# Questions put to a nanobody facing the toxin RelE

The target is addiction module toxin RelE, from unclassified Xanthomonadales.

Target sequence: MRRLNLSRSAEKSLRRVPQKPQKQLAEKLLQLSIDPRPADSIKLADSDYFRVRVADYRIVYAFSTTTVEVLLVDHRDQVYRRLPR

Starting nanobody, numbered straight along the chain: QVQLVESGGGSVQAGGSLRLSCVASGDNLDILGAGWFRQAPGKEREGVAALTSDGSIIYYADSVKGRFTVSLDNAKNTVYLQMNSLKPEDTALYYCAALIATPLPDGGRVIKDYWGQGTQVTVSA

Predicted structure:
């Protein structure tokens, strides 16, 4: 089980998440501390970062033998409202 | 301000039992998940046990399965580690860690990981 280190940006993002998905995100973070490469993880191109999805959110992170470094927590629709078609 | 304080460490003979406690201090805390780590002299820190806030177990180290039980009392903001059938190789400094949500004055919540200072467990042959 690795230590979880949340960046300032990740902490701020989590703070704005409604309580139910916030709990789901926290549970996923704890699972990453045990296995940082779950089957649903994706390595981001040209980086040492990885991504997992939880509900409508994504967690971007890196890890070592001792830590999981949580860089970002983003909503899937993180920019303006969806444009109508 | 949130602090985690471990207690219950000490010296026991092999085959004995100890119960570690980890109390989170602060108002309106929401423990989202918690776990225990340990570090023996000359070894790397290792995870021991972890659970989510609903009491679901997410981890036990193979070396402690069947002997250790992790639990959470949300009413007391306390995480426990019941250690039975202790062995000399369980000798280590035991750390509590938790992911905790706290309310902010503006109605939001902050989520951070917190760590205790550790409590020593020594098991003699």
């Amino acid at each position: 089980m690795r230590r979880l280190n949340l960046s300032r940006s990740a902490e701020k993002s989590l703070r704005r998440v409604p309580q139910k998905p916030q709990k789901q995100l926290a549970e996923k973070l704890l699972q990453l501390s045990i296995d940082p490469r779950p089957a649903d993880s994706i390595k981001l191109a040209d980086s040492d970062y990885f991504r997992v999805r939880v509900a409508d959110y994504r967690i971007v992170y890196a890890f070592s033998t001792t830590t999981v470094e949580v860089l970002l927590v983003d909503h899937r629709d993180q920019v303006y409202r969806r444009l109508p078609r | 301000q949130v602090q985690l304080v471990e207690s219950g460490g000490g010296s026991v003979q092999a085959g004995g039992s100890l119960r570690l406690s980890c109390v989170a201090s602060g108002d309106n805390l929401d423990i989202l998940g918690a776990g225990w780590f340990r570090q023996a002299p000359g070894k790397e820190r290792e995870g021991v046990a972890a659970l989510t806030s609903d009491g679901s177990i997410i981890y036990y180290a193979d070396s402690v399965k069947g002997r250790f039980t992790v639990s959470l009392d949300n009413a007391k903001n306390t995480v426990y580690l019941q250690m039975n059938s202790l062995k000399p190789e369980d000798t280590a400094l035991y750390y509590c860690a938790a992911l905790i949500a706290t309310p902010l004055p503006d109605g939001g919540r902050v989520i951070k990981d917190y760590w205790g200072q550790g409590t020593q467990v020594t098991v003699s042959a």

Every structure and every verdict on binding here is computed, none is measured, and whether any of these designs really binds is unknown.

## 1. Ile111, in CDR3

We begin with serine in place of Ile111. In the template, this isoleucine of the binder's third loop rests against Leu14 and Gln22, both on a helix of the target. In the computational model, does the mutation tighten or loosen the complex?

It loosens it, by a large margin, and the template stays as it is. The model finds no dependable placement for the mutant, so there are no new contacts to read. A likely reason is that serine, small and polar, gives up most of the nonpolar surface that isoleucine offers Leu14.

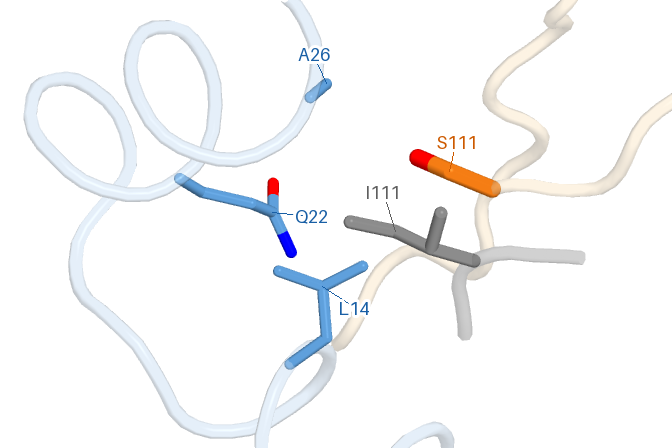
Serine in place of Ile111, with the old side chain gray, the new one orange, and target residues Leu14, Gln22 and Ala26 blue. Here and below, any dashes link polar atoms that lie close in one sampled model; the text counts only contacts that most of the models share.

## 2. Leu99, in CDR3

Now take glycine in place of Leu99. The leucine also belongs to the third loop, and it sits against the target's Ala26. Should we expect this mutation to boost binding?

No, a steep decline is predicted, and the template keeps its leucine. Again the modelled mutant has no trustworthy pose. Glycine has no side chain to set against Ala26, which probably costs the loop a nonpolar contact.

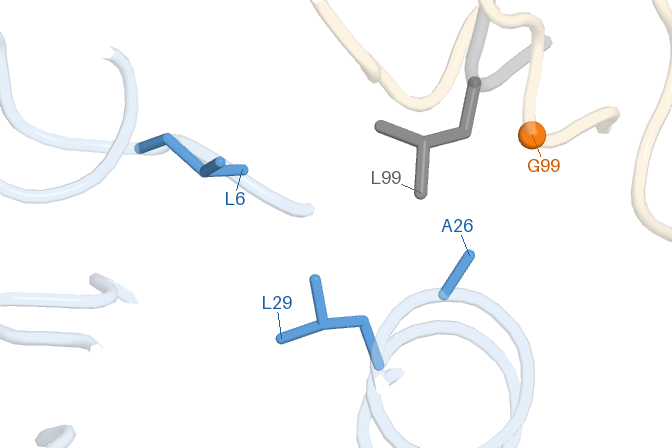
Glycine in place of Leu99, near target residues Leu6, Ala26 and Leu29.

## 3. Tyr59, in CDR2

Consider arginine in place of Tyr59. The tyrosine, at the end of the second loop, lies against Ile34 of the target. Does the mutation damage binding?

The model says it does: predicted binding is plainly worse, and the template is unchanged. No reliable pose emerges for the mutant. Arginine is long enough to reach the target, but it brings a charge where a nonpolar neighbor had an aromatic ring, and that is the likely trouble.

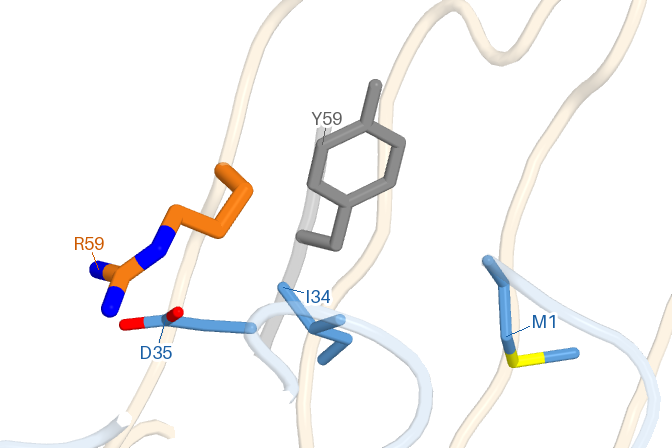
Arginine in place of Tyr59, near target residues Met1, Ile34 and Asp35.

## 4. Tyr59 once more

What about phenylalanine in place of Tyr59? The old residue still touches Ile34; this time the ring stays and only the hydroxyl goes. Is the mutation expected to increase the affinity of the binder for the target?

No; no real change is expected, and the template is kept. Phe59 meets Ile34 just as the tyrosine does. Taken with the arginine mutant, this suggests that the aromatic ring matters more here than the hydroxyl.

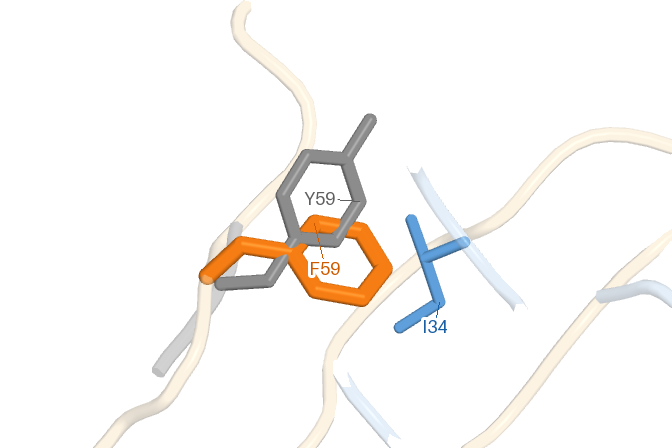
Phenylalanine in place of Tyr59, the old binder laid onto the new pose, with target residue Ile34.

## 5. Ile111 once more

Return to the third loop, with asparagine in place of Ile111. The isoleucine contacts Leu14 and Gln22. Asparagine is larger than serine and could, in principle, suit the glutamine. In the model, does the complex tighten or loosen?

It loosens badly, and the template stands. Here too the mutant has no pose worth trusting. Asparagine is polar, as serine is, so the shared loss of nonpolar character remains the simplest inference.

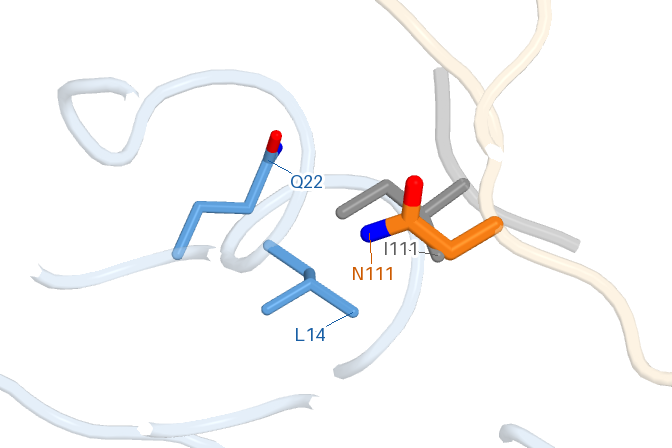
Asparagine in place of Ile111, near target residues Leu14 and Gln22.

## 6. Ser56, in CDR2

Next comes arginine in place of Ser56. This serine of the second loop has no lasting contact with the target. Should a boost be expected?

Yes, better binding is predicted, and Arg56 is carried forward in the template. The new side chain forms a salt bridge with the target's Glu27, while the binder's Leu99 gains a contact with Leu4. The attraction between opposite charges probably helps, on a spot that was contributing little.

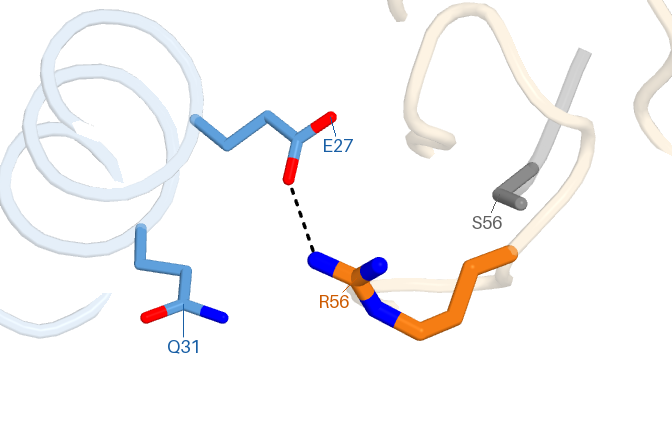
Arginine in place of Ser56, near target residues Glu27 and Gln31.

## 7. Ala34, in CDR1

With Arg56 in place, try methionine in place of Ala34. The alanine, in the first loop, makes only marginal contact with the target's Leu30. Does a larger nonpolar side chain damage binding?

It does, severely, according to the prediction, and the template does not take it up. The model settles on no convincing pose. Methionine is much bulkier than alanine, so crowding is a fair guess, though no contact is there to confirm it.

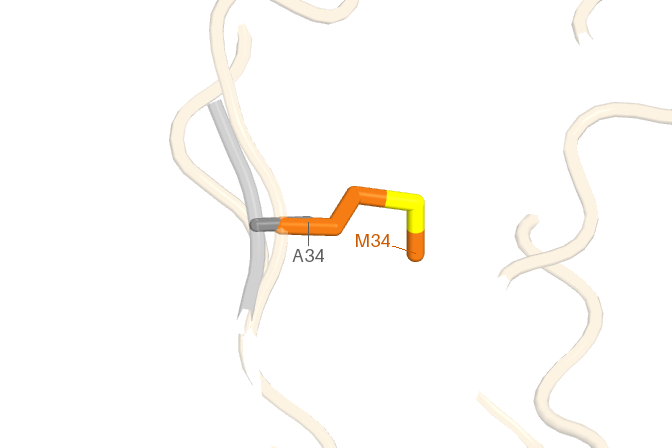
Methionine in place of Ala34; no target residue is close enough to be drawn.

## 8. Gly33, in CDR1

One position earlier, put histidine in place of Gly33. The glycine has only a slight brush with Leu30. Is an increase in affinity expected?

Yes, the model expects an increase, and His33 joins Arg56 in the template. His33 now lies against Leu30, and the whole pose shifts. The binder's Phe37 gains Arg2 and Arg3, but Arg45 comes near the like-charged Arg3. Leu99 loses Leu4, Leu104 loses Arg15, and Asp113 loses a salt bridge with Arg3. The added side chain supplies contact that glycine cannot, but with so much moving, its own share is uncertain.

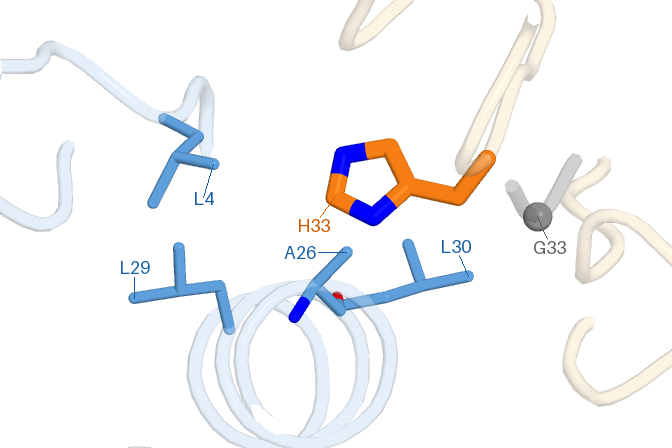
Histidine in place of Gly33, near target residues Leu4, Ala26, Leu29 and Leu30.

## 9. Leu99 once more

On this shifted pose, test isoleucine in place of Leu99. The leucine now touches Leu6 and Ala26 of the target. The two side chains are equally nonpolar and contain the same atoms. Does the modelled complex tighten or loosen?

It loosens by a large margin, and the leucine stays. The mutant yields no dependable pose. Since nonpolar character is preserved, the difference probably lies in shape: isoleucine branches closer to the backbone.

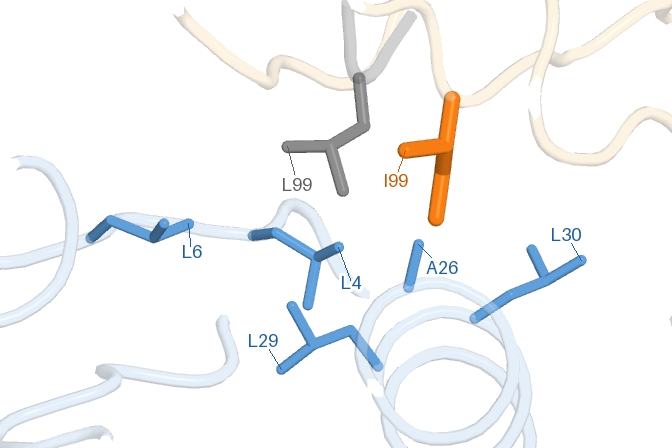
Isoleucine in place of Leu99, near target residues Leu4, Leu6, Ala26, Leu29 and Leu30.

## 10. Asp113, in CDR3

Now place tyrosine in place of Asp113. The aspartate's side chain hydrogen-bonds to the backbone of the target's Leu6 and also touches that residue, but its negative charge sits close to Glu11. Should this mutation be expected to boost binding?

Yes, a large boost is predicted, and the template now carries Arg56, His33 and Tyr113. The tyrosine gives up the contacts with Leu6 and rests on Leu4 instead. An aromatic ring suits a leucine better than a charge does, and the repulsion from Glu11 goes too; either could contribute.

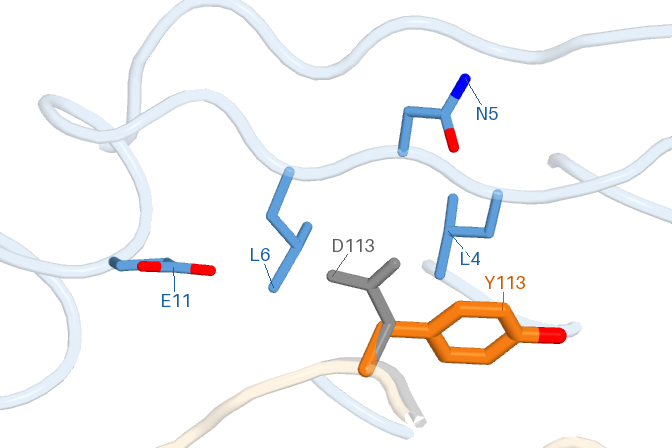
Tyrosine in place of Asp113, near target residues Leu4, Asn5, Leu6 and Glu11.

## 11. Ile58, in CDR2

Back in the second loop, take methionine in place of Ile58. In the current template, this isoleucine has no steady contact with the target. Does the mutation damage binding?

It doesn't; predicted binding holds about level, and the template keeps Ile58. Met58 does reach Leu30 and Gln31, yet the ranking hardly moves. The new contacts do not explain why they bring no gain.

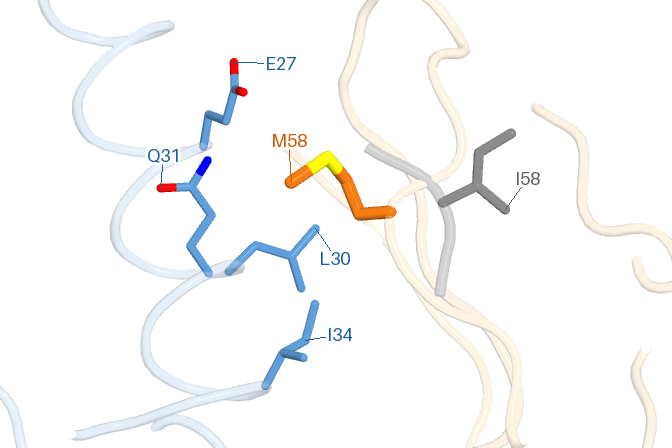
Methionine in place of Ile58, near target residues Glu27, Leu30, Gln31 and Ile34.

## 12. Ile111 and a charge

What if glutamate stands in place of Ile111? The isoleucine still covers Leu14 and Gln22. Glutamate is longer than the earlier replacements here, and it is charged. Is an increase in affinity expected?

No; a large decrease is expected, and the template is unchanged. The model cannot place this mutant reliably. Serine, asparagine and glutamate differ in size and charge but are all polar, which fits a need for a nonpolar side chain.

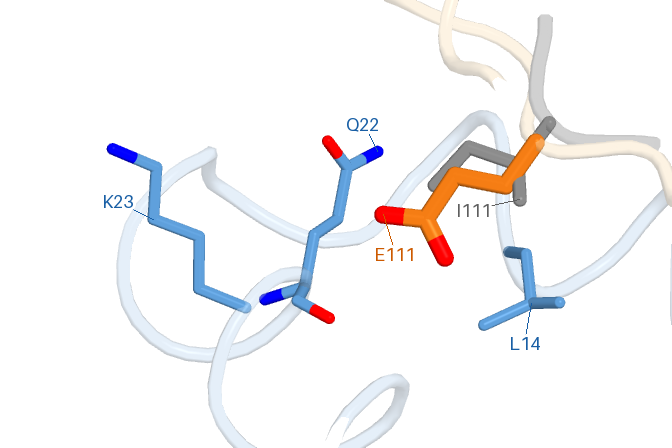
Glutamate in place of Ile111, the variant laid onto the earlier design's pose, with target residues Leu14, Gln22 and Lys23.

## 13. Leu99 on the newer template

Isoleucine in place of Leu99 deserves a second look now that Tyr113 is present. The leucine touches Ala26. In the computed complex, does the mutation tighten or loosen the fit?

It loosens it greatly once more, and Leu99 remains. This time there is a pose to inspect: Ile99 keeps Ala26 and adds Leu29. Meanwhile, His33 of the binder loses its hydrogen bond to the backbone of Ala26 and its contact with Leu29. Isoleucine's different shape may disturb its neighbor.

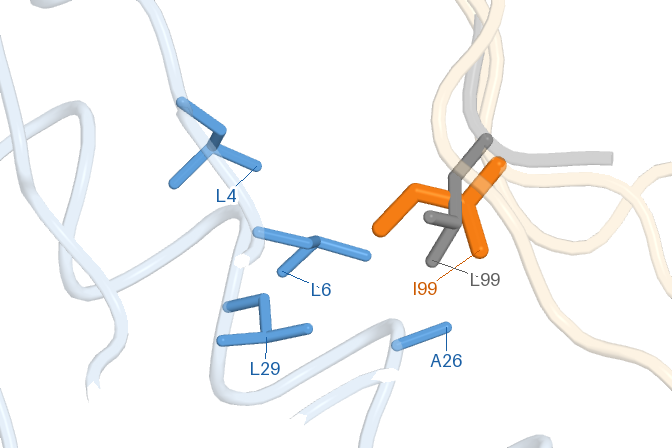
Isoleucine in place of Leu99, near target residues Leu4, Leu6, Ala26 and Leu29.

## 14. Ile57, in CDR2

Try valine in place of Ile57. The isoleucine, in the second loop, touches Glu27, Leu30 and Gln31 of the target. Should trimming it be expected to boost binding?

No, expect little change; the template keeps Ile57. Oddly, Val57 shows no lasting contact with the target, yet the predicted binding stays about the same. The contacts alone do not account for that.

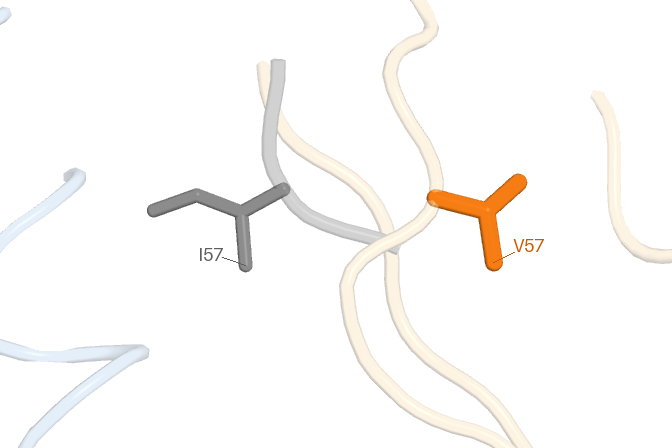
Valine in place of Ile57, the old binder laid onto the new pose; no target residue is close enough to be drawn.

## 15. Lys112, in CDR3

Consider valine in place of Lys112. The lysine, between Ile111 and Tyr113, lies along the target's Glu11. Does the mutation damage binding?

It does, and heavily, in the model's estimate; Lys112 stays in the template. Val112 has only a faint contact with Glu11. Valine is shorter and carries no positive charge to suit the glutamate, so either loss could matter.

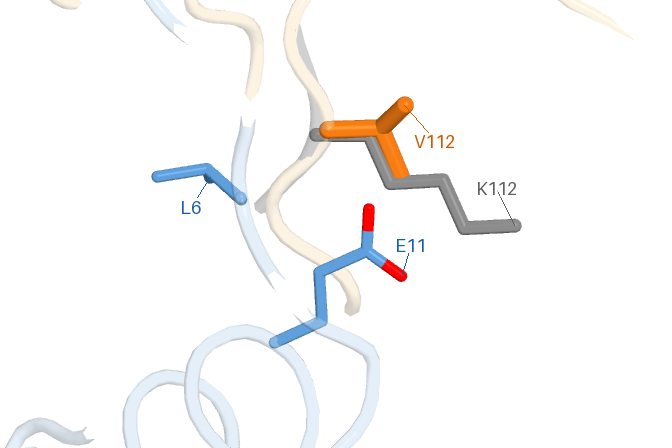
Valine in place of Lys112, near target residues Leu6 and Glu11.

## 16. Ile57 once more

Now leucine in place of Ile57. The old side chain meets Glu27, Leu30 and Gln31. Is this rearrangement of the same atoms expected to increase affinity?

No; no real change is expected, and the template keeps its isoleucine. Leu57 touches the same three target residues. Together with the valine mutant, this points to a position that tolerates different nonpolar shapes.

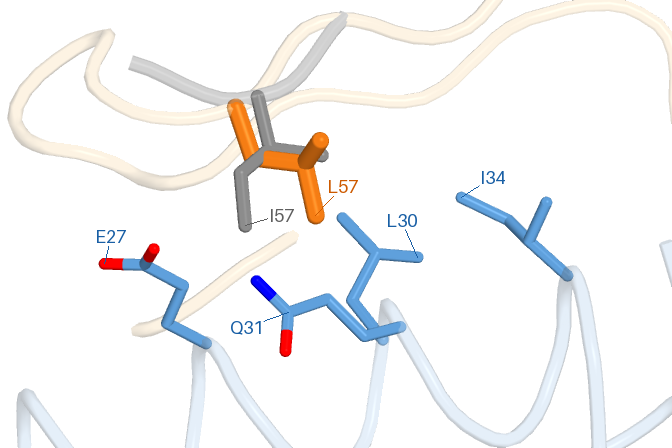
Leucine in place of Ile57, near target residues Glu27, Leu30, Gln31 and Ile34.

## 17. Tyr113, in CDR3

Put lysine in place of Tyr113. The tyrosine rests on Leu4, while a lysine would bring a positive charge to a neighborhood that includes Glu11. Does the modelled complex tighten or loosen?

It loosens by a wide margin, and Tyr113 is retained. Lys113 scarcely meets Leu4. Elsewhere in the binder, Leu104 gains Arg15 and Asp106 forms a salt bridge with it, while His33 loses Leu29. Those gains evidently do not compensate in the model. The likely cost is the aromatic, largely nonpolar surface facing Leu4.

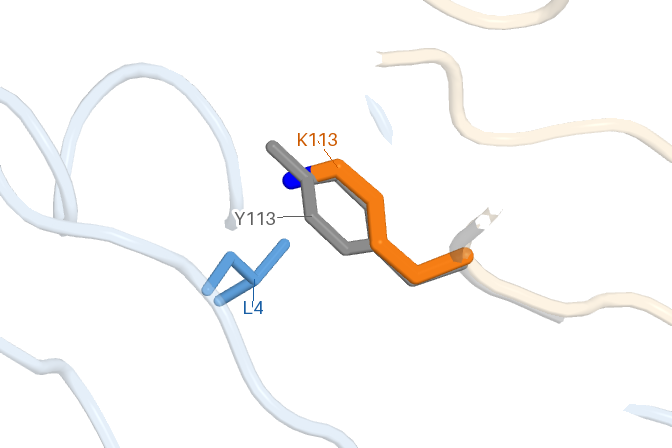
Lysine in place of Tyr113, near target residue Leu4.

## 18. Leu99 and a polar side chain

Take asparagine in place of Leu99. The leucine sits against Ala26. Asparagine is close to it in size but polar. Should a boost be expected?

No, a severe decline is predicted, and the leucine stays. Asn99 has only weak contact with Leu6 and Ala26, and His33 trades Leu29 for Ala26. A polar side chain is probably a poor partner for these nonpolar residues.

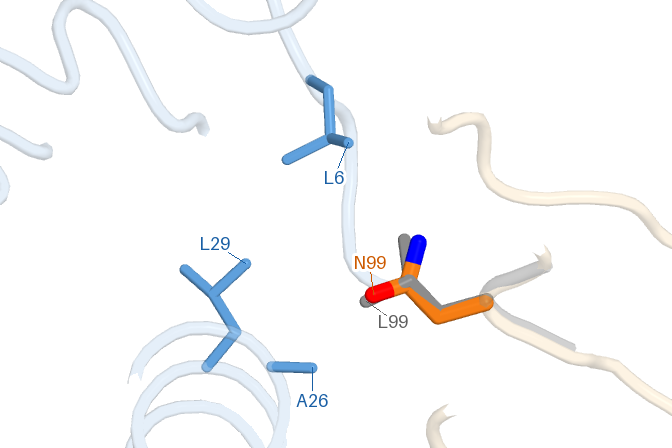
Asparagine in place of Leu99, near target residues Leu6, Ala26 and Leu29.

## 19. Lys112 once more

Finally, arginine in place of Lys112. The lysine lies along Glu11, and arginine keeps the positive charge. Does the mutation damage binding?

It doesn't; predicted binding is about the same, so the template keeps Lys112. Arg112 still touches Glu11 and adds a salt bridge with it. That extra bridge brings no visible gain, but the result fits a position where a long, positive side chain is welcome.

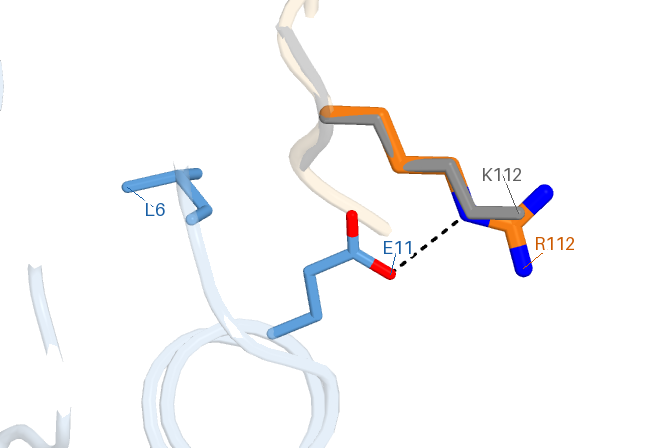
Arginine in place of Lys112, near target residues Leu6 and Glu11.

## What this target wants from a binder

The best design overall is the template that holds Arg56, His33 and Tyr113, predicted to bind far better than the starting nanobody.

Final nanobody: QVQLVESGGGSVQAGGSLRLSCVASGDNLDILHAGWFRQAPGKEREGVAALTSDGRIIYYADSVKGRFTVSLDNAKNTVYLQMNSLKPEDTALYYCAALIATPLPDGGRVIKYYWGQGTQVTVSA

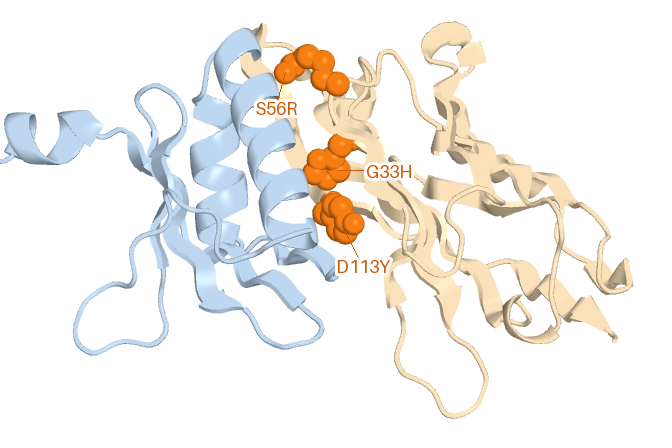
The whole final complex, target pale blue and binder pale orange, with the side chains that differ from the start as orange spheres.

The predictions favor a third loop that meets the target with nonpolar side chains. Position 111 wants one against Leu14 and Gln22; all three polar replacements fail there. Position 99 wants leucine itself by Ala26, since glycine, asparagine and even isoleucine fare far worse. Position 113 favors tyrosine on Leu4 over both aspartate and lysine.

Charge helps where the target offers its opposite: arginine at 56 facing Glu27, and lysine or arginine at 112 facing Glu11. Position 59 favors an aromatic ring near Ile34, although phenylalanine was tried only on the starting design. Histidine at 33 looks useful beside Leu29 and Leu30, but its mutation came with a shift of the whole pose.

Positions 57 and 58 accept the nonpolar changes tried, so they offer little leverage. What the predictions advise against is a polar side chain at 99 or 111, a negative charge near Glu11, and added bulk at 34, where a single mutant is the only evidence.